# Tuning a nanobody against PxpB

The target is the 5-oxoprolinase subunit PxpB, or possibly one domain of it: MNPTISPVGDSAISIEFGQVIDPKINQRIRQTVAGIESLHLEGIIEMVPTYCALLIQYDALRYTYAELCRILEPICTQPIQSDESELVTVVEIPTVYGGEFGPDLGFVASHNHLTEADVVSIHSGTDYLVYMMGFIPGFTYLGGMDPCIATPRLSSPRTHIPAGSVGIAGEQTGTYPSDSPGGWQIIGRTPLSMYDESREQAALLKAGDYVRYVPIDESVFHCIKKLGTSFKPVVHHVKAGDLRGGK

The starting nanobody is: QVQLQESGGGLVQAGDSLRLSCTTSGSIFLFLEMGWFRQAPGEEREFGASIMVLGDTEYADSVKGRFTISRDNAKNTVYLQMNSLKAEDTAVYYCAALKGPGAFTVEEVDYWGQGTQVTVSS

The two are predicted to dock like this:
Amino acid sequence: MNPTISPVGDSAISIEFGQVIDPKINQRIRQTVAGIESLHLEGIIEMVPTYCALLIQYDALRYTYAELCRILEPICTQPIQSDESELVTVVEIPTVYGGEFGPDLGFVASHNHLTEADVVSIHSGTDYLVYMMGFIPGFTYLGGMDPCIATPRLSSPRTHIPAGSVGIAGEQTGTYPSDSPGGWQIIGRTPLSMYDESREQAALLKAGDYVRYVPIDESVFHCIKKLGTSFKPVVHHVKAGDLRGGK
Amino acid sequence: QVQLQESGGGLVQAGDSLRLSCTTSGSIFLFLEMGWFRQAPGEEREFGASIMVLGDTEYADSVKGRFTISRDNAKNTVYLQMNSLKAEDTAVYYCAALKGPGAFTVEEVDYWGQGTQVTVSS
């Protein structure tokens, strides 16, 4: 494991752990963040984990690039320290598939020579790792979708996609956090708010969480909407070996 | 404020290759979906190619097979490799970025570059 440290502009560093989406790389990044935080360094402005790298913004008046590299290198080269009893967080995302909630489910099915029920079973049968948070509040980049349901973006993007819409684009899946235009194939919708400033943690998900889409019917969708903030999302704490899809 | 700066444009002959670069100011490049549009004289700005945060690419039919989009996250740069250039490829090429899972249309792009001229002579 030889991460590469490089400068980014005059006041940031990138620590690159690889070039691919990999849960071990994600774990390495999380460990490195924790190691840096344990040093309580003044002048670290922000740390931004991504799927393969950690970006660190620092106060260039406090550190030179070379000084920071000397501090960071021992931390980012440490072996992965795994606790074999470690639990991961799985957040259930109740989802109505198809119909007006998922207008592209039929196309995704026919494109892949599957039934709609097959697509729902496959899509909801995997726990998806949140590799990184997106720039838009509540949007997450997920990994682990089965390529047998991969489907290109819409040829003509929609001007209005409702918040909570669940979609597929290429080999990626995710949830639109707000009303927006978009080109993803929309297969379903969740009644949950992916971002809500009234919550203690405004974003529903964080990097390192797993997402489990759970099929619900329309009556349950409306019930959860009516409950609003009274509804508490279902959260599991499980061993990595118990994750659906095993990736 | 995000700024996109294109480079690499110029005058070339039909059949030649050219590589455009677009460098992003600031630290948010890793969160951006990146793309290239082009605008020929008297024409509307049109989509050319895009690359998602996680690497998936899409191309307009008119450039598919000849153009390749790629990104280098360490350099905050997106590239457009243009091979087998034709006179019809003459245009101002614009770097474009989206903050999330939007659509690469002129109306929905969040950030534009200033443009770089590519001229292909016979």

The site combines strands and loops of the target. It offers hydrophobic surface at Met132, Phe135, Phe139, Tyr141, Tyr176 and Trp184, charged and polar groups at Arg153, Glu171 and Gln172, and proline rings at positions 157 and 181. In the starting design, CDR1 lies against Phe135, CDR2 covers Tyr141 and Gln172, and CDR3 reaches Tyr176, Trp184 and those prolines. The nanobody's Glu33 forms a salt bridge with Arg153.

Numbering is sequential along each chain, with no antibody scheme applied. All structures and binding effects described here are computed, and none has been measured.

## Round 1: I28L

Predicted binding is unchanged by I28L. The new CDR1 leucine rests against the target's Phe135 just as isoleucine does, which suggests that this contact accepts either branching pattern. The starting design remains the running best.

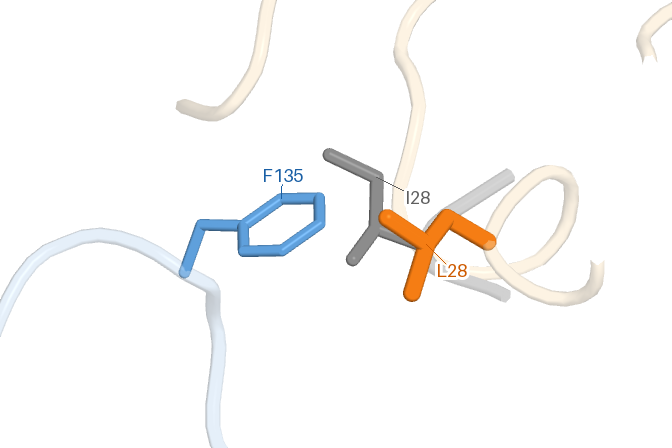
I28L beside the target's Phe135, with the old side chain in gray, the new one in orange and target residues in blue. The close-ups each come from a single predicted structure, whose polar contacts are dashed; the text follows the consensus of the predictions, so the two can differ.

## Round 2: F31K and V53P

With F31K and V53P together, predicted binding is improved. In CDR1, Phe31 spreads across the target's Val48, Met132, Gly134 and Phe135, whereas lysine keeps only Phe135, probably through the hydrocarbon part of its side chain. In CDR2, Pro53 retains valine's contact with the target's Tyr141 and lets go of Met132.

The target's Arg153 gains a hydrogen bond from the nanobody's Ser50 and a salt bridge from its Glu58, while losing a hydrogen bond to the Gly102 backbone. Proline may also stiffen CDR2, but this round cannot divide the credit. Both changes enter the running best.

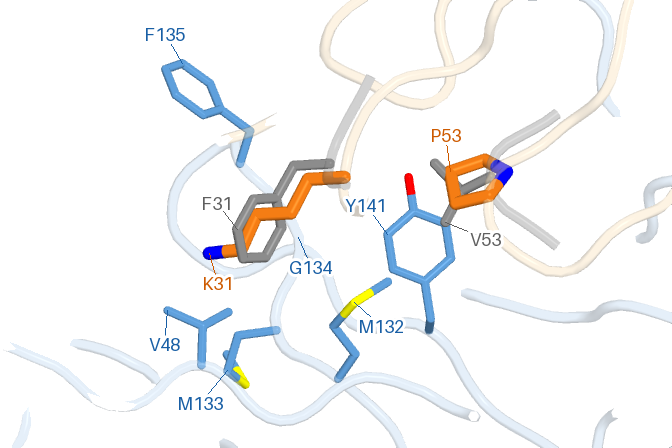
F31K and V53P with the target's Val48, Met132, Met133, Gly134, Phe135 and Tyr141.

## Round 3: I28R and P101L

The pair I28R and P101L scores below the running best and is dropped. Arg28 still lies along the target's Phe135. In CDR3, Leu101 keeps proline's contacts with the target's Phe139, Tyr176 and Trp184, including the backbone hydrogen bond to Tyr176, and adds Ile136 and Pro177. Elsewhere, the nanobody's Ser50, Met52 and Glu58 disengage from Arg153. The wider reach of leucine does not rescue the pair, though either change could be responsible.

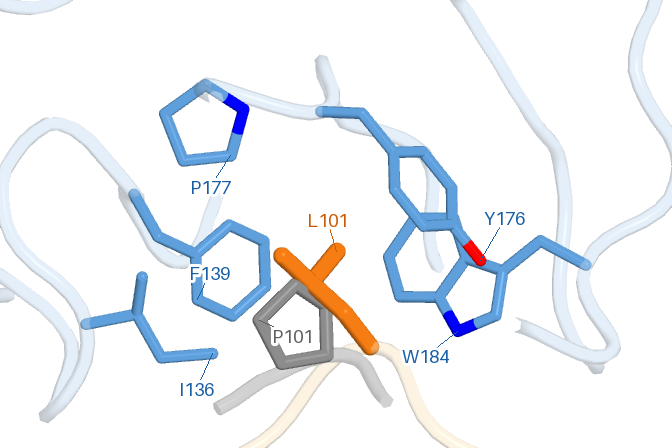
P101L among the target's Ile136, Phe139, Tyr176, Pro177 and Trp184.

## Round 4: P101L and T105W

Combining P101L with T105W lowers predicted affinity, and neither is kept. Leu101 again preserves the aromatic contacts and the hydrogen bond. Further along CDR3, Thr105 only grazes the target's Pro157, while tryptophan covers Ser156, Pro157 and Gly183. The same Arg153 contacts disappear as in round 3.

Since both pairs contain P101L, I suspect that proline's constrained backbone helps shape CDR3, although the change is never tested alone.

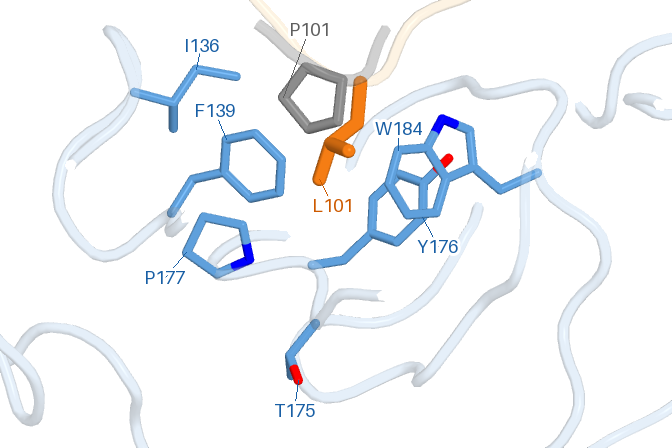
P101L with the target's Ile136, Phe139, Thr175, Tyr176, Pro177 and Trp184.

## Round 5: D56L

D56L is expected to hurt binding. In the running best, this CDR2 aspartate makes hydrogen bonds to the target's Gln172 and the backbone of Glu171. Leucine's side chain can make neither and merely brushes the stretch from Ala169 to Gln172. The nanobody's Leu54 also loses Gln172. This edge of the site seems to need a polar partner, and Asp56 stays.

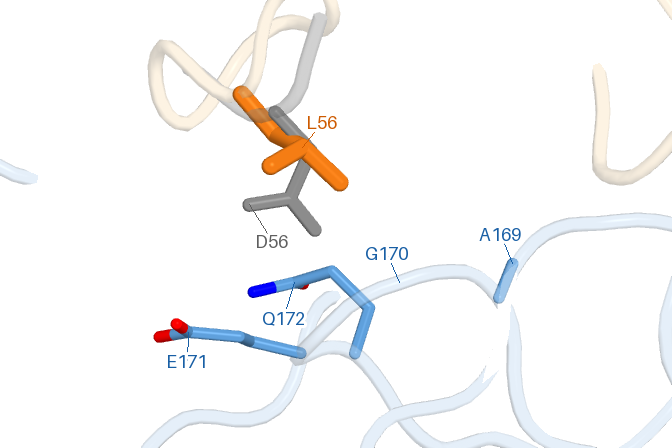
D56L next to the target's Ala169, Gly170, Glu171 and Gln172.

## Round 6: M52L and T105L

A design carrying M52L and T105L is predicted to bind worse, so it is set aside. Met52 in CDR2 touches the target's Arg153 and Ala169, while leucine meets Gln172 instead. Leu105 makes firmer contact with the target's Pro157 than threonine does. The branched leucine may fit position 52 less well than flexible methionine, but enlarging residue 105 has also accompanied a predicted loss before, so the cause stays open.

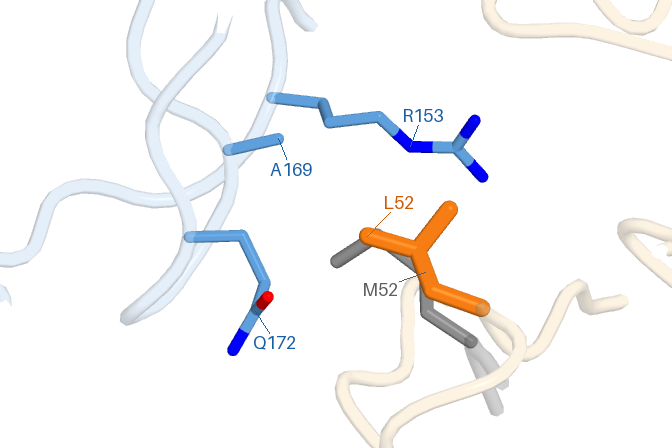
M52L with the target's Arg153, Ala169 and Gln172.

## Round 7: K31F

Predicted binding is reduced by K31F, which restores the original residue. Phenylalanine settles against the target's Val48, Thr50 and Gly134 and gives up lysine's contact with Phe135. This isolates part of round 2: with Pro53 present, the predictions prefer lysine, which is retained. A flexible chain with a charged tip that can face solvent may suit this spot better than a rigid ring.

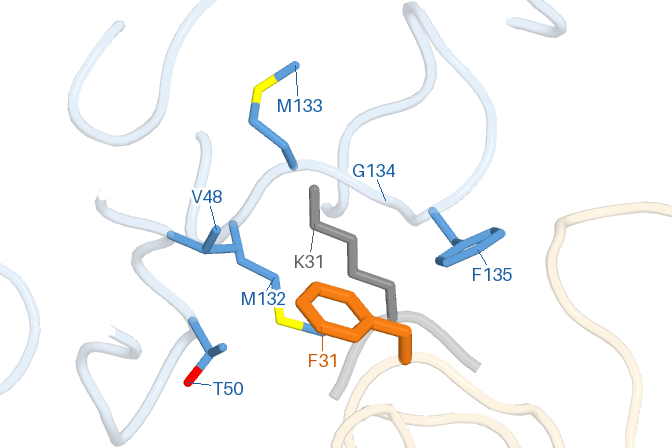
K31F with the target's Val48, Thr50, Met132, Met133, Gly134 and Phe135.

## Round 8: E33Y

E33Y makes predicted affinity much lower. The CDR1 glutamate pairs with the target's Arg153, whereas tyrosine leans on Tyr141 and offers the arginine no countercharge. The nanobody's Ser50 and Met52 lose Arg153 as well. The likely reading is that an aromatic contact cannot replace this salt bridge, with the added bulk perhaps contributing. Glu33 is kept.

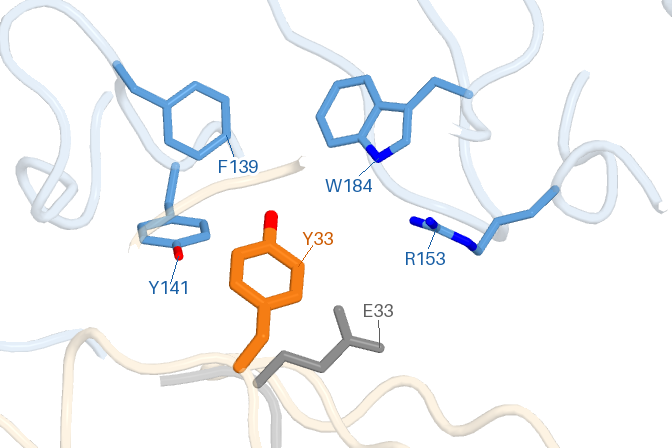
E33Y amid the target's Phe139, Tyr141, Arg153 and Trp184.

## Round 9: G26Q

G26Q scores about level with the running best and is not adopted. Neither glycine nor glutamine at this CDR1 position makes lasting contact with the target. The nanobody's Met52 slips off Arg153, as it also does in round 1, so that contact seems dispensable.

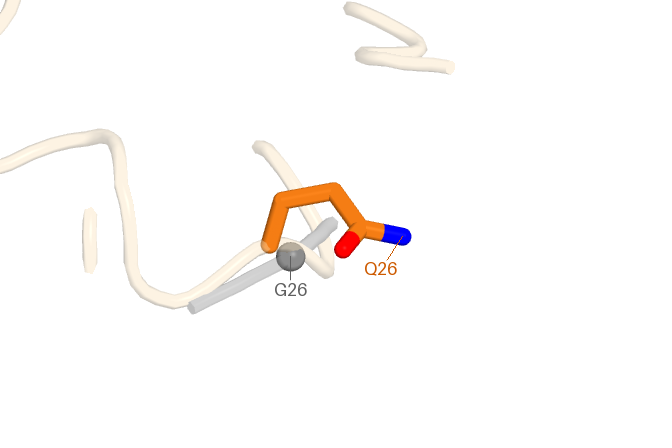
G26Q, with no target residue near enough to be drawn.

## Round 10: G26V and E33D

Predicted affinity is lower with G26V and E33D, and both are discarded. Val26 reaches the target's Val8 and Leu55, where glycine has no steady partner. Asp33 preserves the salt bridge to Arg153, though the hydrogen bond from the nanobody's Ser50 is lost. The shorter acid may hold the arginine less favorably, or valine may disturb CDR1; the pair does not distinguish these possibilities.

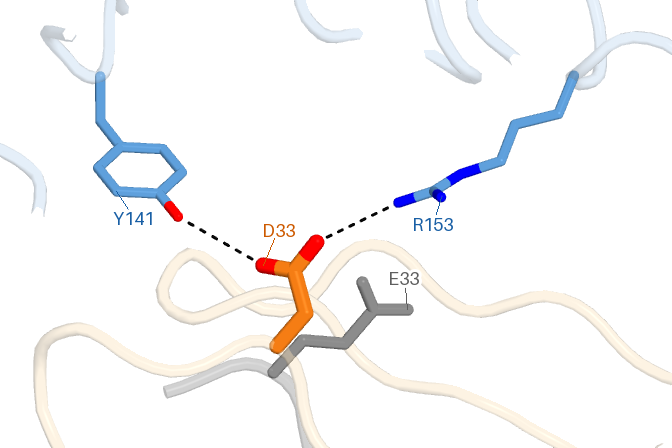
E33D with the target's Tyr141 and Arg153.

## Round 11: K31H and A103S

Together, K31H and A103S are expected to hurt binding. His31 keeps the target's Phe135, donates a hydrogen bond to the Met133 backbone, and bonds to Tyr141 through its own backbone. In CDR3, Ser103 retains alanine's contact with the target's Pro157 but loses Gly182, and the nanobody's Glu108 leaves Pro181. Weaker CDR3 packing may outweigh the new hydrogen bonds, or a ring may again be awkward at position 31. The running best stands.

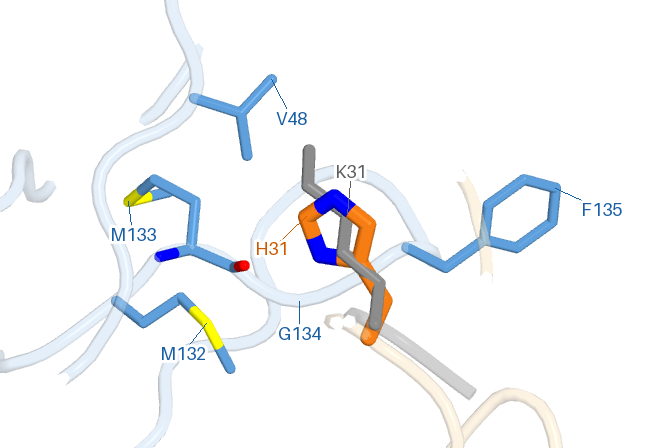
K31H with the target's Val48, Met132, Met133, Gly134 and Phe135.

## Round 12: D56R

The D56R variant is predicted to bind worse and is not carried forward. Arginine lies against the target's Glu171 and forms a salt bridge with it, but aspartate's hydrogen bonds to that residue's backbone and to Gln172 vanish. As with D56L, the nanobody's Leu54 loses Gln172. Both results suggest that a short hydrogen bond acceptor fits here, even beside an acidic target residue.

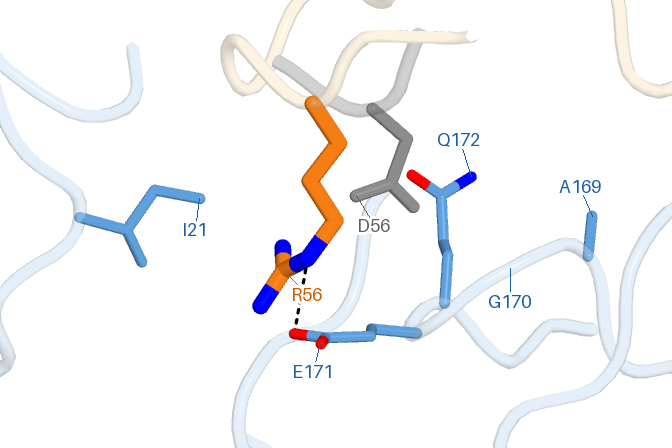
D56R with the target's Ile21, Ala169, Gly170, Glu171 and Gln172.

## Round 13: P53L

With P53L, predicted binding is reduced. Leucine touches the target's Tyr141 as proline does, but the neighboring Leu54 loses that ring, and the nanobody's Glu33 and Glu58 both lose their salt bridges to Arg153. Proline, which stays, probably helps seat the surrounding residues. This compares it with leucine only, so its advantage over the original valine remains unproven.

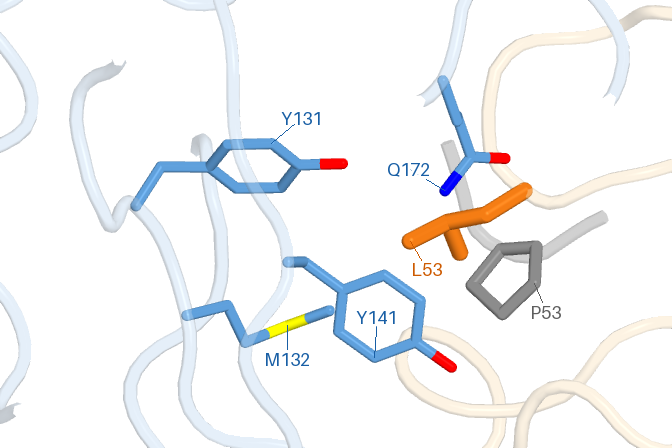
P53L with the target's Tyr131, Met132, Tyr141 and Gln172.

## Round 14: G26T

G26T leaves predicted affinity essentially unchanged. Like glycine and glutamine, threonine finds no stable partner on the target. The nanobody's framework residue Asn73 picks up a contact with the target's Cys52, without evident benefit. The running best keeps Gly26.

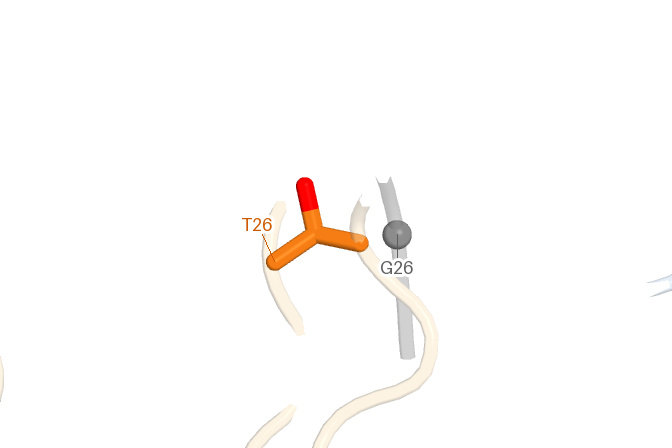
G26T, with no target residue within drawing range.

## Round 15: E108L

E108L scores above the running best and takes its place. The CDR3 glutamate touches the target's Pro181, while leucine spans both Pro157 and Pro181. A nonpolar side chain plausibly suits these rings better than a carboxylate. Nearby, the nanobody's Thr105 closes onto Pro157 and its Gly102 gains a backbone-to-backbone hydrogen bond with the target's Gly183.

The nanobody's Ser50, Met52 and Glu58 all release Arg153. Those losses therefore cannot, by themselves, explain the poorer predictions in earlier rounds.

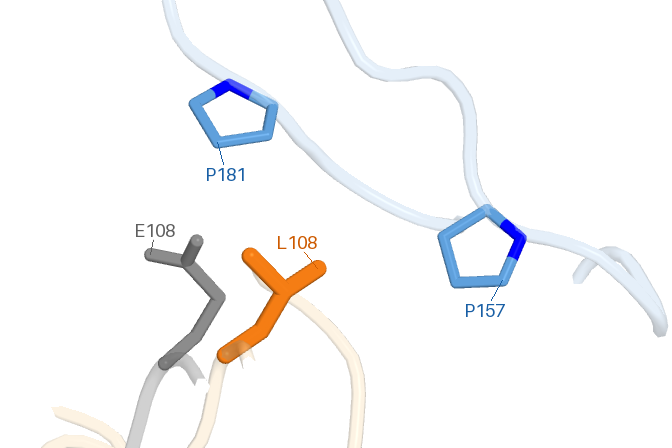
E108L with the target's Pro157 and Pro181.

## Round 16: L30I and K31R

Predicted binding is about the same with L30I and K31R, so neither is adopted. Ile30 meets the target's Thr50 as leucine does. In the running best, Lys31 now contacts the target's Gly134 and Phe135, with a hydrogen bond from its backbone to Tyr141; arginine keeps all of this and adds Val48. The nanobody's Glu58 regains its salt bridge to Arg153. These conservative changes appear to be tolerated, at least together.

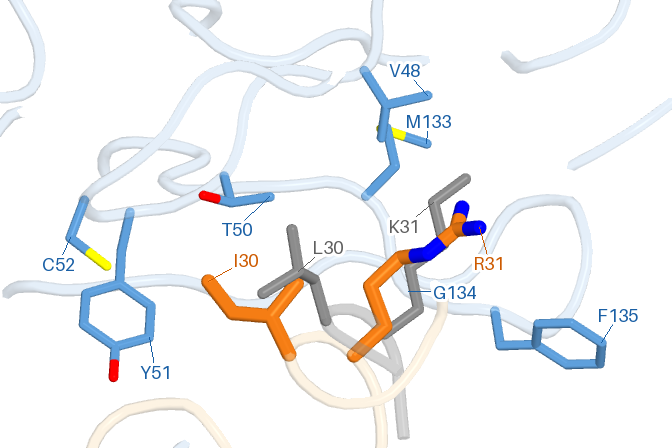
K31R and L30I with the target's Val48, Thr50, Tyr51, Cys52, Met133, Gly134 and Phe135.

## The final design

The best design overall comes from round 15 and carries F31K, V53P and E108L: QVQLQESGGGLVQAGDSLRLSCTTSGSIFLKLEMGWFRQAPGEEREFGASIMPLGDTEYADSVKGRFTISRDNAKNTVYLQMNSLKAEDTAVYYCAALKGPGAFTVELVDYWGQGTQVTVSS

It is predicted to bind far better than the starting nanobody, and its interface is modelled with confidence.

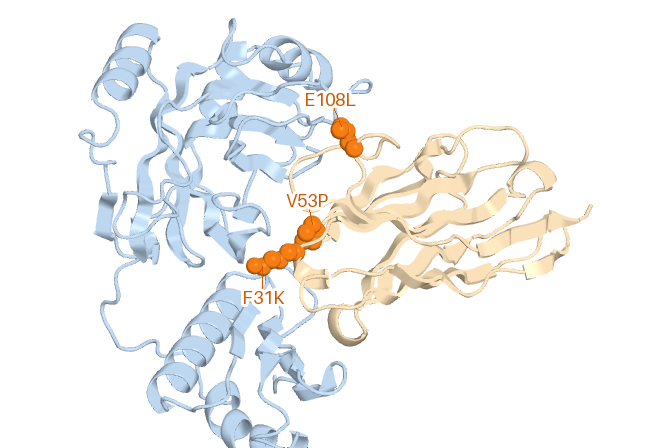
The final complex, with the target in pale blue, the nanobody in pale orange and side chains that differ from the start as orange spheres.

## What this target wants from a binder

The predictions favor glutamate at nanobody position 33 to pair with the target's Arg153, and aspartate at 56 to accept a hydrogen bond from the Glu171 backbone. Position 31 does best with a long, flexible, basic side chain along the target's Phe135, supported by aliphatic residues at 28 and 30.

In CDR2, the favored design places Pro53 and Leu54 against the target's Tyr141. In CDR3, it sets Pro101 among the target's Phe139, Tyr176 and Trp184, with leucine at 108 across Pro157 and Pro181.

The predictions argue most strongly against tyrosine at 33, and also against phenylalanine at 31, leucine at 53, and leucine or arginine at 56. Leucine at 101 and larger residues at 105 deserve caution, though they are tested only in pairs, and position 26 shows no gain. Extra contacts alone are a poor guide: the models favor keeping the key polar pairings while matching nonpolar side chains to the target's rings.